Our target is RecX, a bacterial regulatory protein known for keeping the recombinase RecA in check. The site we care about is mostly helical, with a short loop, and it mixes hydrophobic and charged side chains.

Here is the target sequence, which may be one domain of the protein: MEDHQLSKSLQSIGKSCFVKNFELFSDAAISDLDAMQFLMDDQGYEQTGARTRVREGRRIIESGRAKDALKIIADARLEDSTLADKAYRLSL

And here is our starting binder, a 116-residue nanobody: QVQLQESGGGLVQAGGSLRLSCAASGNISSIGLMGWYRQAPGKEREFVAGILGDGTLYADSVKGRFTISRDNAKNTVYLQMNSLKPEDTAVYYCAARLEGSVGYYWGQGTQVTVSS

A model of the two together, with the target as the first chain:
Amino acid sequence: MEDHQLSKSLQSIGKSCFVKNFELFSDAAISDLDAMQFLMDDQGYEQTGARTRVREGRRIIESGRAKDALKIIADARLEDSTLADKAYRLSL
Amino acid sequence: QVQLQESGGGLVQAGGSLRLSCAASGNISSIGLMGWYRQAPGKEREFVAGILGDGTLYADSVKGRFTISRDNAKNTVYLQMNSLKPEDTAVYYCAARLEGSVGYYWGQGTQVTVSS
């Protein structure tokens, strides 16, 4: 995955969504459908948006670019301090 | 290290209920995803239910019948299993995943047997 593809994928997911749901996206035992349903039920995404986010979030991780994505998020300094701290911890 | 101790398994008639508990100890401040997996004889281990942040997620096969909850003061996760079916017969494993880790810590498992 090239740097411009990573940036576009991260824009499609949203920085907060990627870091908040990192454990969900990175657990292969959780199906795409169950992950989508969690995003819809817990975080209010519509079906199409949830599908895109699961697909793109897992694509970043499966391509080996997760650390780079987390460094981008940490440098962006999210307003939610809990998520900003999590991004920093995961980027190390 | 994280240590996980399951309890609450047993033999129950179809339509009955059981409640599983999983107490976590050790270096637990960094647990990200915690939940339950199960494995029936001759089958692969499968996801059942989990807690991420304040949210809960369920495998489709248990939705509406099983409820996961957490007591943060006791560092314990519960799985309330209602309307049990013979297909729910399995060893149930508690699992925890630390933030930033790819690995799981697993409990030793507790047997749930649902007779018809």

Numbering runs sequentially along each chain, not by an antibody scheme. All the structures are computed, so take every effect on binding as a prediction rather than a measurement.

At the outset, the binder's F47, L52 and L57 cover a hydrophobic patch made of the target's A29, I30 and F38. Binder L33 and L52 lie against target E23, while binder Y37 and Y104 hydrogen-bond to target D27. From CDR3, R97 hydrogen-bonds to target S26, and E99 forms a salt bridge with target R89. Each round mutates the best design so far, which we'll call the incumbent.

## Round 1: L52R

In terms of predicted binding, L52R makes the binder far inferior to the incumbent. This CDR2 leucine rests against the target's E23 and F38. You might hope an arginine would pair with the glutamate, but the variant finds no reliable binding mode. The likely cost is putting a charge where a compact hydrocarbon meets an aromatic ring.

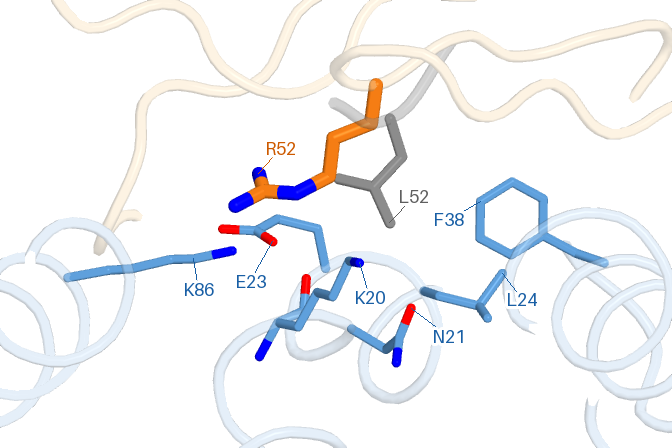
L52R is laid onto the earlier pose near target E23, L24 and F38, with the old side chain gray, the new one orange and the target's residues blue. Each close-up shows one of several predicted models, with close polar atoms joined by dashes; the text goes by what most predictions agree on, which may be fewer bonds.

## Round 2: L57A

The L57A form is predicted to perform far worse than the incumbent. L57, also in CDR2, spans the target's I30 and F38, and with alanine the binder cannot be placed with confidence. A lone methyl group is probably too short to cover that patch.

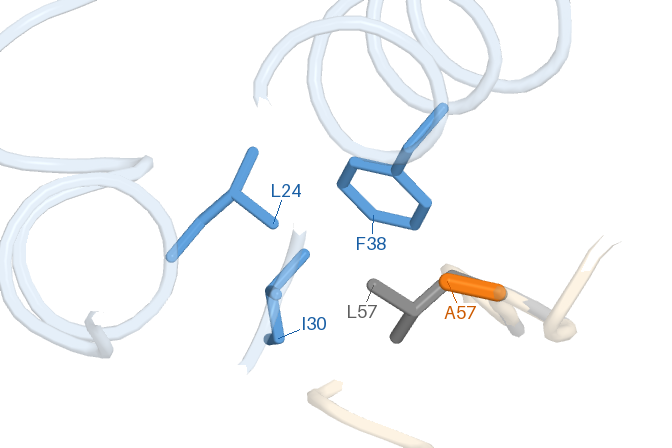
L57A is overlaid on the earlier pose beside target L24, I30 and F38.

## Round 3: G55W/E99R

Swapped into the incumbent, G55W/E99R severely impairs modeled binding. Binder G55 only grazes target F38 and D42, while binder E99 meets K86 and R89. No dependable complex emerges. Tryptophan may crowd CDR2, or arginine may be repelled by those basic residues; we can't separate the two.

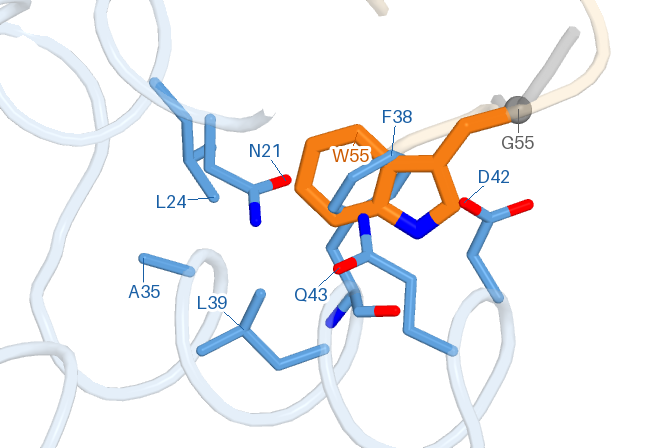
G55W is set on the earlier pose among target residues including F38, L39 and D42.

## Round 4: L52F

L52F in the binder is expected to lower affinity sharply. Phenylalanine keeps the position hydrophobic, yet the leucine's fit against target E23 and F38 gives way to an uncertain pose. Together with the arginine result, this suggests that position 52 has little room for a larger side chain.

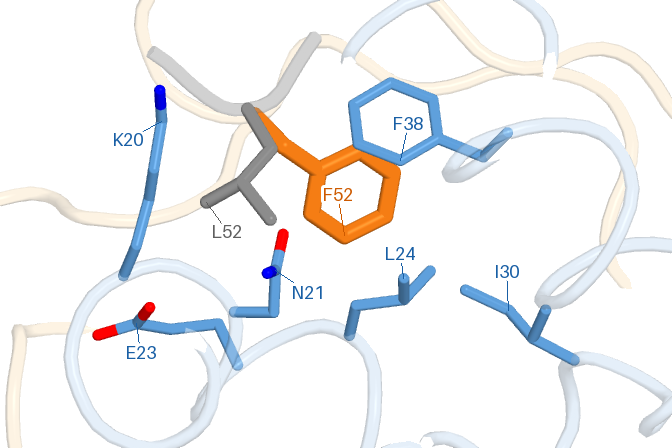
L52F appears with target residues including E23, L24 and F38.

## Round 5: G100S

G100S presumably makes the binder superior to the incumbent. The CDR3 glycine just brushes target L90, whereas serine settles against target R89. Binder E99 loses its salt bridge to that arginine, so the new contact, or perhaps a less floppy loop, seems to outweigh the loss. We carry G100S forward.

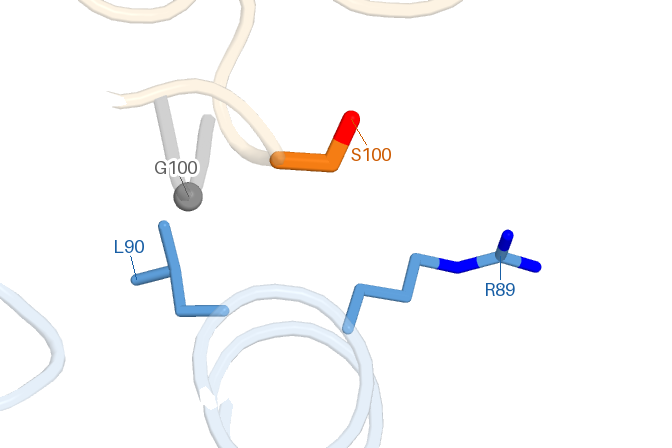
G100S is shown by target R89 and L90, with the old binder laid onto the new pose.

## Round 6: I28V

Against the target, the I28V form is computed to perform about on a par with the incumbent. Neither side chain at this CDR1 position keeps a lasting contact with RecX, which probably explains why trimming it matters so little. The incumbent stays.

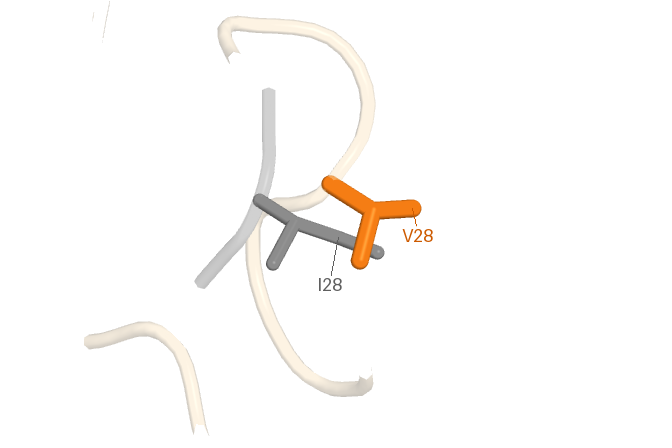
I28V is shown with no target residue near enough to draw.

## Round 7: L57W/Y58R

Introducing L57W/Y58R greatly weakens predicted binding. Beforehand, binder L57 covers target I30 and F38, and Y58 skims target D34; afterward, we have no trustworthy pose. Tryptophan may be too bulky where alanine seemed too small, although the arginine could also be responsible.

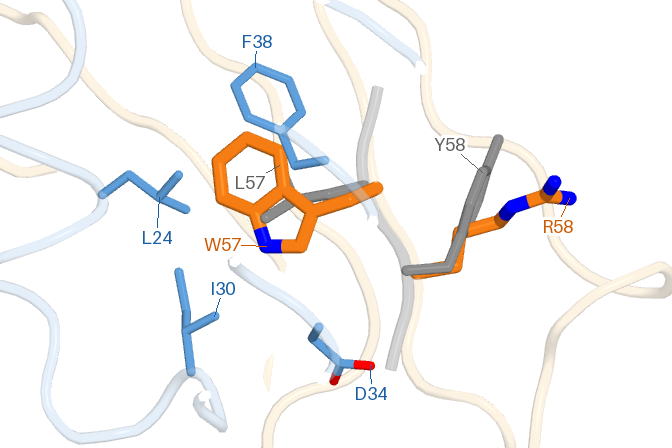
L57W/Y58R is drawn with target L24, I30, D34 and F38.

## Round 8: L33E/L52R/R97K

We expect L33E/L52R/R97K to lower affinity a great deal. All three original residues touch target E23, with R97 also hydrogen-bonding to S26, and the variant has no convincing placement. L52R was already damaging alone. A glutamate facing E23 may add repulsion, and we learn nothing separate about the lysine.

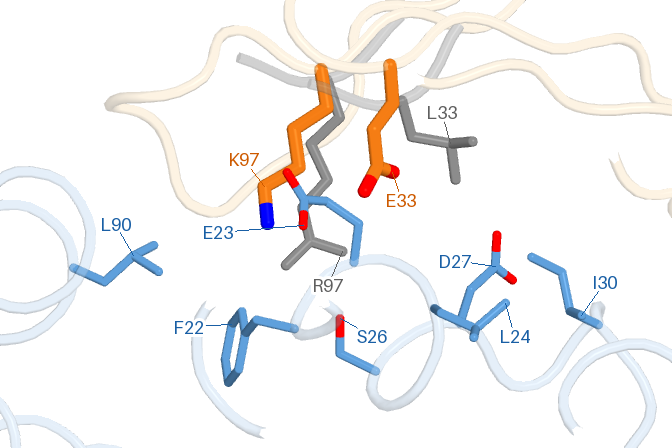
R97K and L33E are superimposed on the earlier pose near target E23, S26 and D27.

## Round 9: L33R/G55S/S100Y

For binding RecX, L33R/G55S/S100Y presumably leaves us far below the incumbent. It replaces the leucine against target E23, the glycine near F38 and D42, and the serine against R89. Each replacement is larger, so crowding is plausible, but without a settled pose the contacts can't identify the cause.

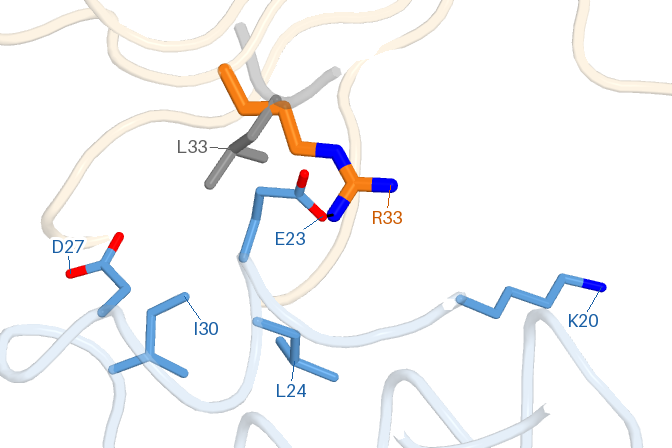
L33R is seen with target residues including E23, L24 and D27.

## Round 10: G55K/Y58R/A59K

The G55K/Y58R/A59K form performs far worse than the incumbent in the prediction. In CDR2, K55 now reaches target D42 and K59 makes a salt bridge with target D34, while R58 has no stable partner. Elsewhere, binder K63 pairs with target D41, and new backbone hydrogen bonds link binder F47 to A29 and binder D60 to D34.

But look at what goes: binder F47, L52 and I57's predecessor L57 lose their packing against target A29, F38 and I30, respectively. The added polar contacts apparently cannot pay for loosening the hydrophobic patch.

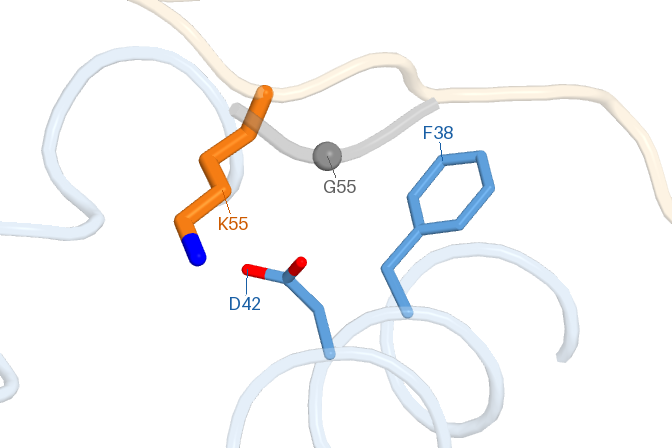
G55K is shown beside target F38 and D42.

## Round 11: I28V/L57I/Y104R

Swapped into the incumbent, I28V/L57I/Y104R boosts predicted binding. V28 still has no steady partner, and I57 preserves the contacts with target I30 and F38. At binder position 104, a hydrogen bond to target D27 becomes a salt bridge. Binder R97 also nestles against S26 and D27, shifting its hydrogen bond to the S26 backbone.

The charge pair is an appealing explanation, but only I28V has been tried alone, and it was neutral. All three mutations go forward.

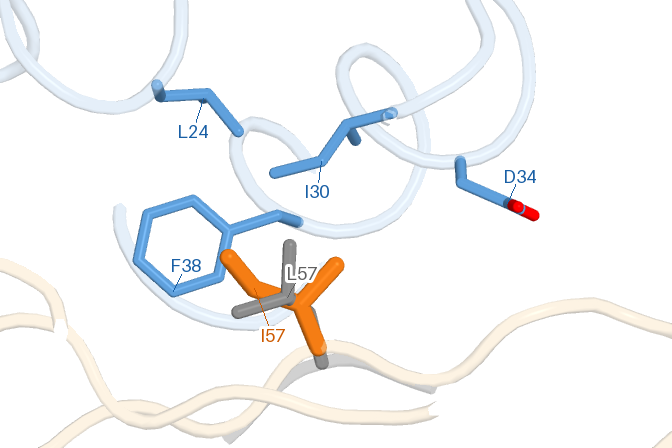
L57I appears with target L24, I30, D34 and F38.

## Round 12: G32I/R97F

G32I/R97F is expected to cut affinity substantially. In the incumbent, G32 lightly touches target E23, while R97 lies along E23, S26 and D27 and has a salt bridge with D27. The variant's pose is unresolved. Two bulky hydrophobic groups may suit this polar stretch poorly, though either could be the main problem.

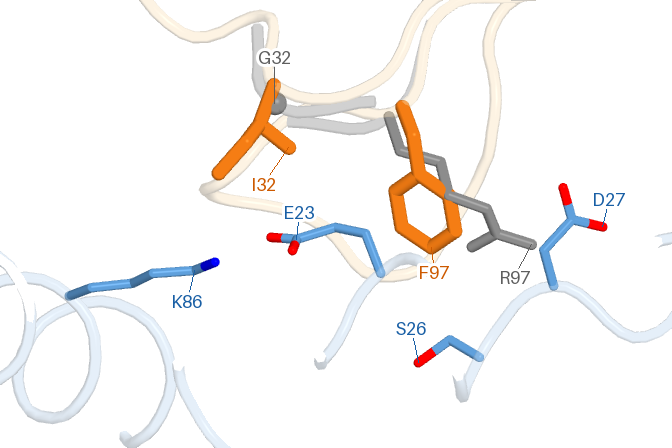
R97F and G32I are drawn with target E23, S26, D27 and K86.

## Round 13: L33T

In modeled binding, L33T makes the binder far inferior to the incumbent. Threonine still touches target E23, and binder L52 gains a contact with L24. However, binder R97 loses its hydrogen bond to the S26 backbone, along with its packing and salbridge at D27. So this CDR1 leucine may help hold its neighbors in position.

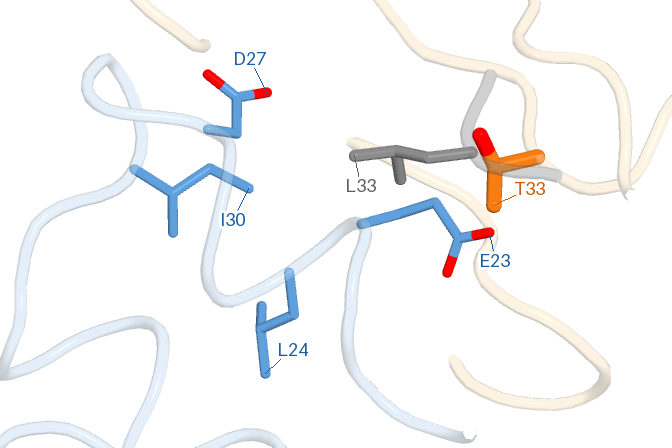
L33T is shown among target E23, L24, D27 and I30.

## Round 14: L33F/D54T

Against the target, L33F/D54T is predicted to perform worse than the incumbent. Locally, little changes: F33 stays against target E23, and T54, like the aspartate, hardly reaches target D42. Yet binder R97 again suffers, losing its hydrogen bond and packing at S26. That fits a shape requirement at position 33, although D54T may contribute.

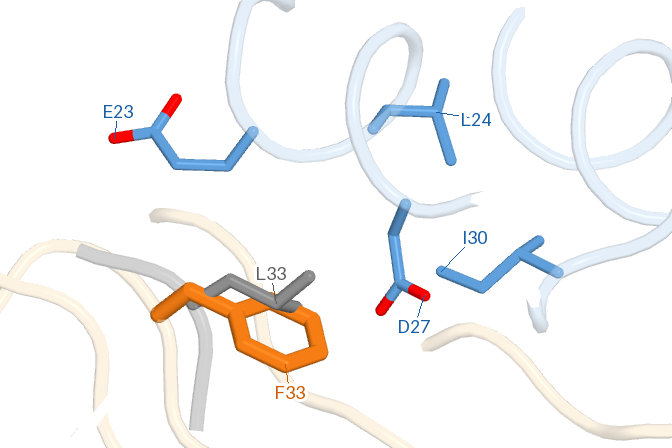
L33F is shown with target E23, L24, D27 and I30.

## Round 15: E99I/S100G

The E99I/S100G change strongly impairs computed binding. Isoleucine removes a negative charge close to target E23 and lies against K86, R89 and L90, which sounds attractive. But glycine keeps only a glancing contact with R89 and L90, and binder R97 loses its packing at S26 and D27 and its salt bridge. Undoing the earlier serine gain probably accounts for part of the drop.

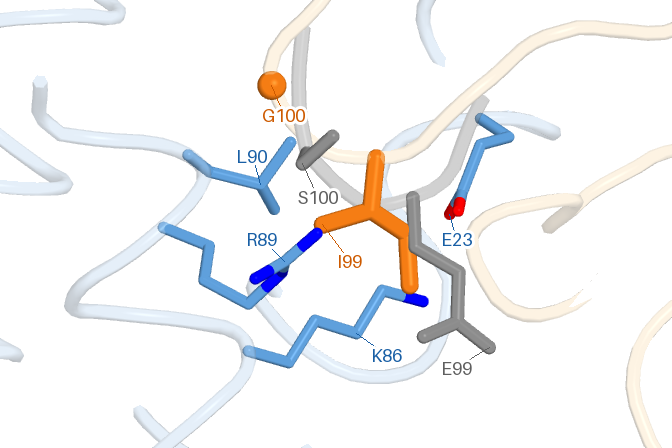
E99I/S100G appears with target E23, K86, R89 and L90.

## Round 16: G32S/L33I/R104N

G32S/L33I/R104N is expected to lower affinity steeply. S32 gains a hydrogen bond to target E23, and binder E99 regains its bridge to R89. Against that, I33 scarcely reaches E23, and N104 gives up the salt bridge with target D27. Binder Y37, L52 and I57 also lose packing against D27, E23 and I30, respectively. Again, new polar contacts seem unable to rescue a looser fit.

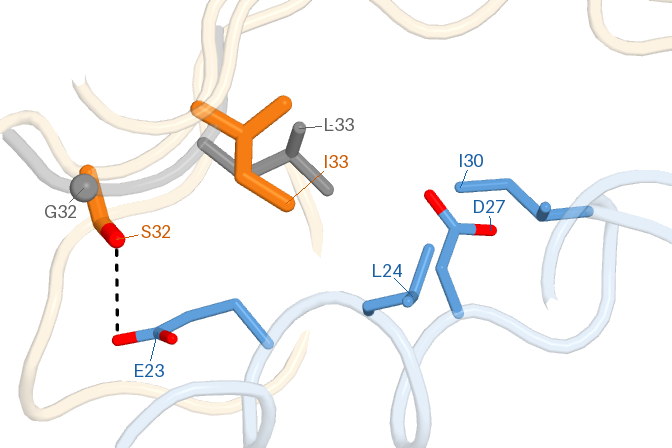
L33I and G32S are drawn near target E23, L24, D27 and I30.

## Round 17: M34I/R97S

In terms of predicted binding, M34I/R97S makes the binder superior to the incumbent. Binder position 34 has no persistent target contact before or after. S97 still touches target E23 but gives up the arginine's interactions with S26 and D27. Binder E99 gains a salt bridge with K86, while binder L52 comes away from E23 and S100 from R89.

The contacts don't readily explain this gain. Serine might let CDR3 resettle, or isoleucine might help inside the fold. We keep both.

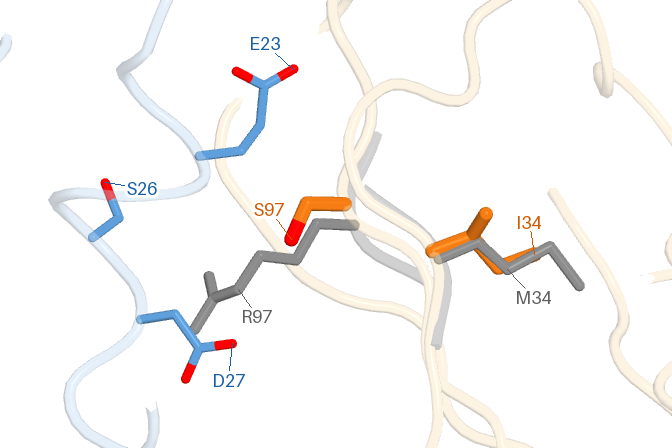
R97S and M34I are shown with target E23, S26 and D27.

## The resulting design

Our best design carries I28V/M34I/L57I/R97S/G100S/Y104R, and it is predicted to bind far better than the starting nanobody.

Here is its sequence: QVQLQESGGGLVQAGGSLRLSCAASGNVSSIGLIGWYRQAPGKEREFVAGILGDGTIYADSVKGRFTISRDNAKNTVYLQMNSLKPEDTAVYYCAASLESSVGRYWGQGTQVTVSS

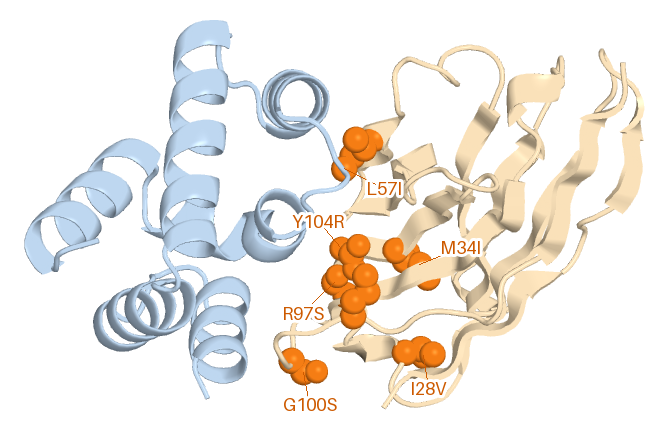
The whole final complex has the target in pale blue and the binder in pale orange, with side chains that differ from the start as orange spheres.

So what does RecX want from a binder? The predictions favor snug hydrophobic cover for its A29, I30 and F38, supplied by binder F47, a leucine at 52, and a leucine or isoleucine at 57. They also favor leucine at binder position 33, against target E23.

Around that core, they favor polar partners for target D27: a hydrogen bond from binder Y37 and a positive charge at 104. In the best design, binder K63 pairs with target D34, E99 pairs with target K86, and V102 rests against target F22. Small serines suit binder positions 100 and 97, the latter tested only alongside M34I.

What the predictions discourage is enlarging position 52, shrinking 57 to alanine, or replacing L33. Bulky aromatics at 55, 57, 97 or 100 also fare badly, though only ever tested with other mutations. Above all, they argue against gaining charge pairs at the expense of the hydrophobic fit.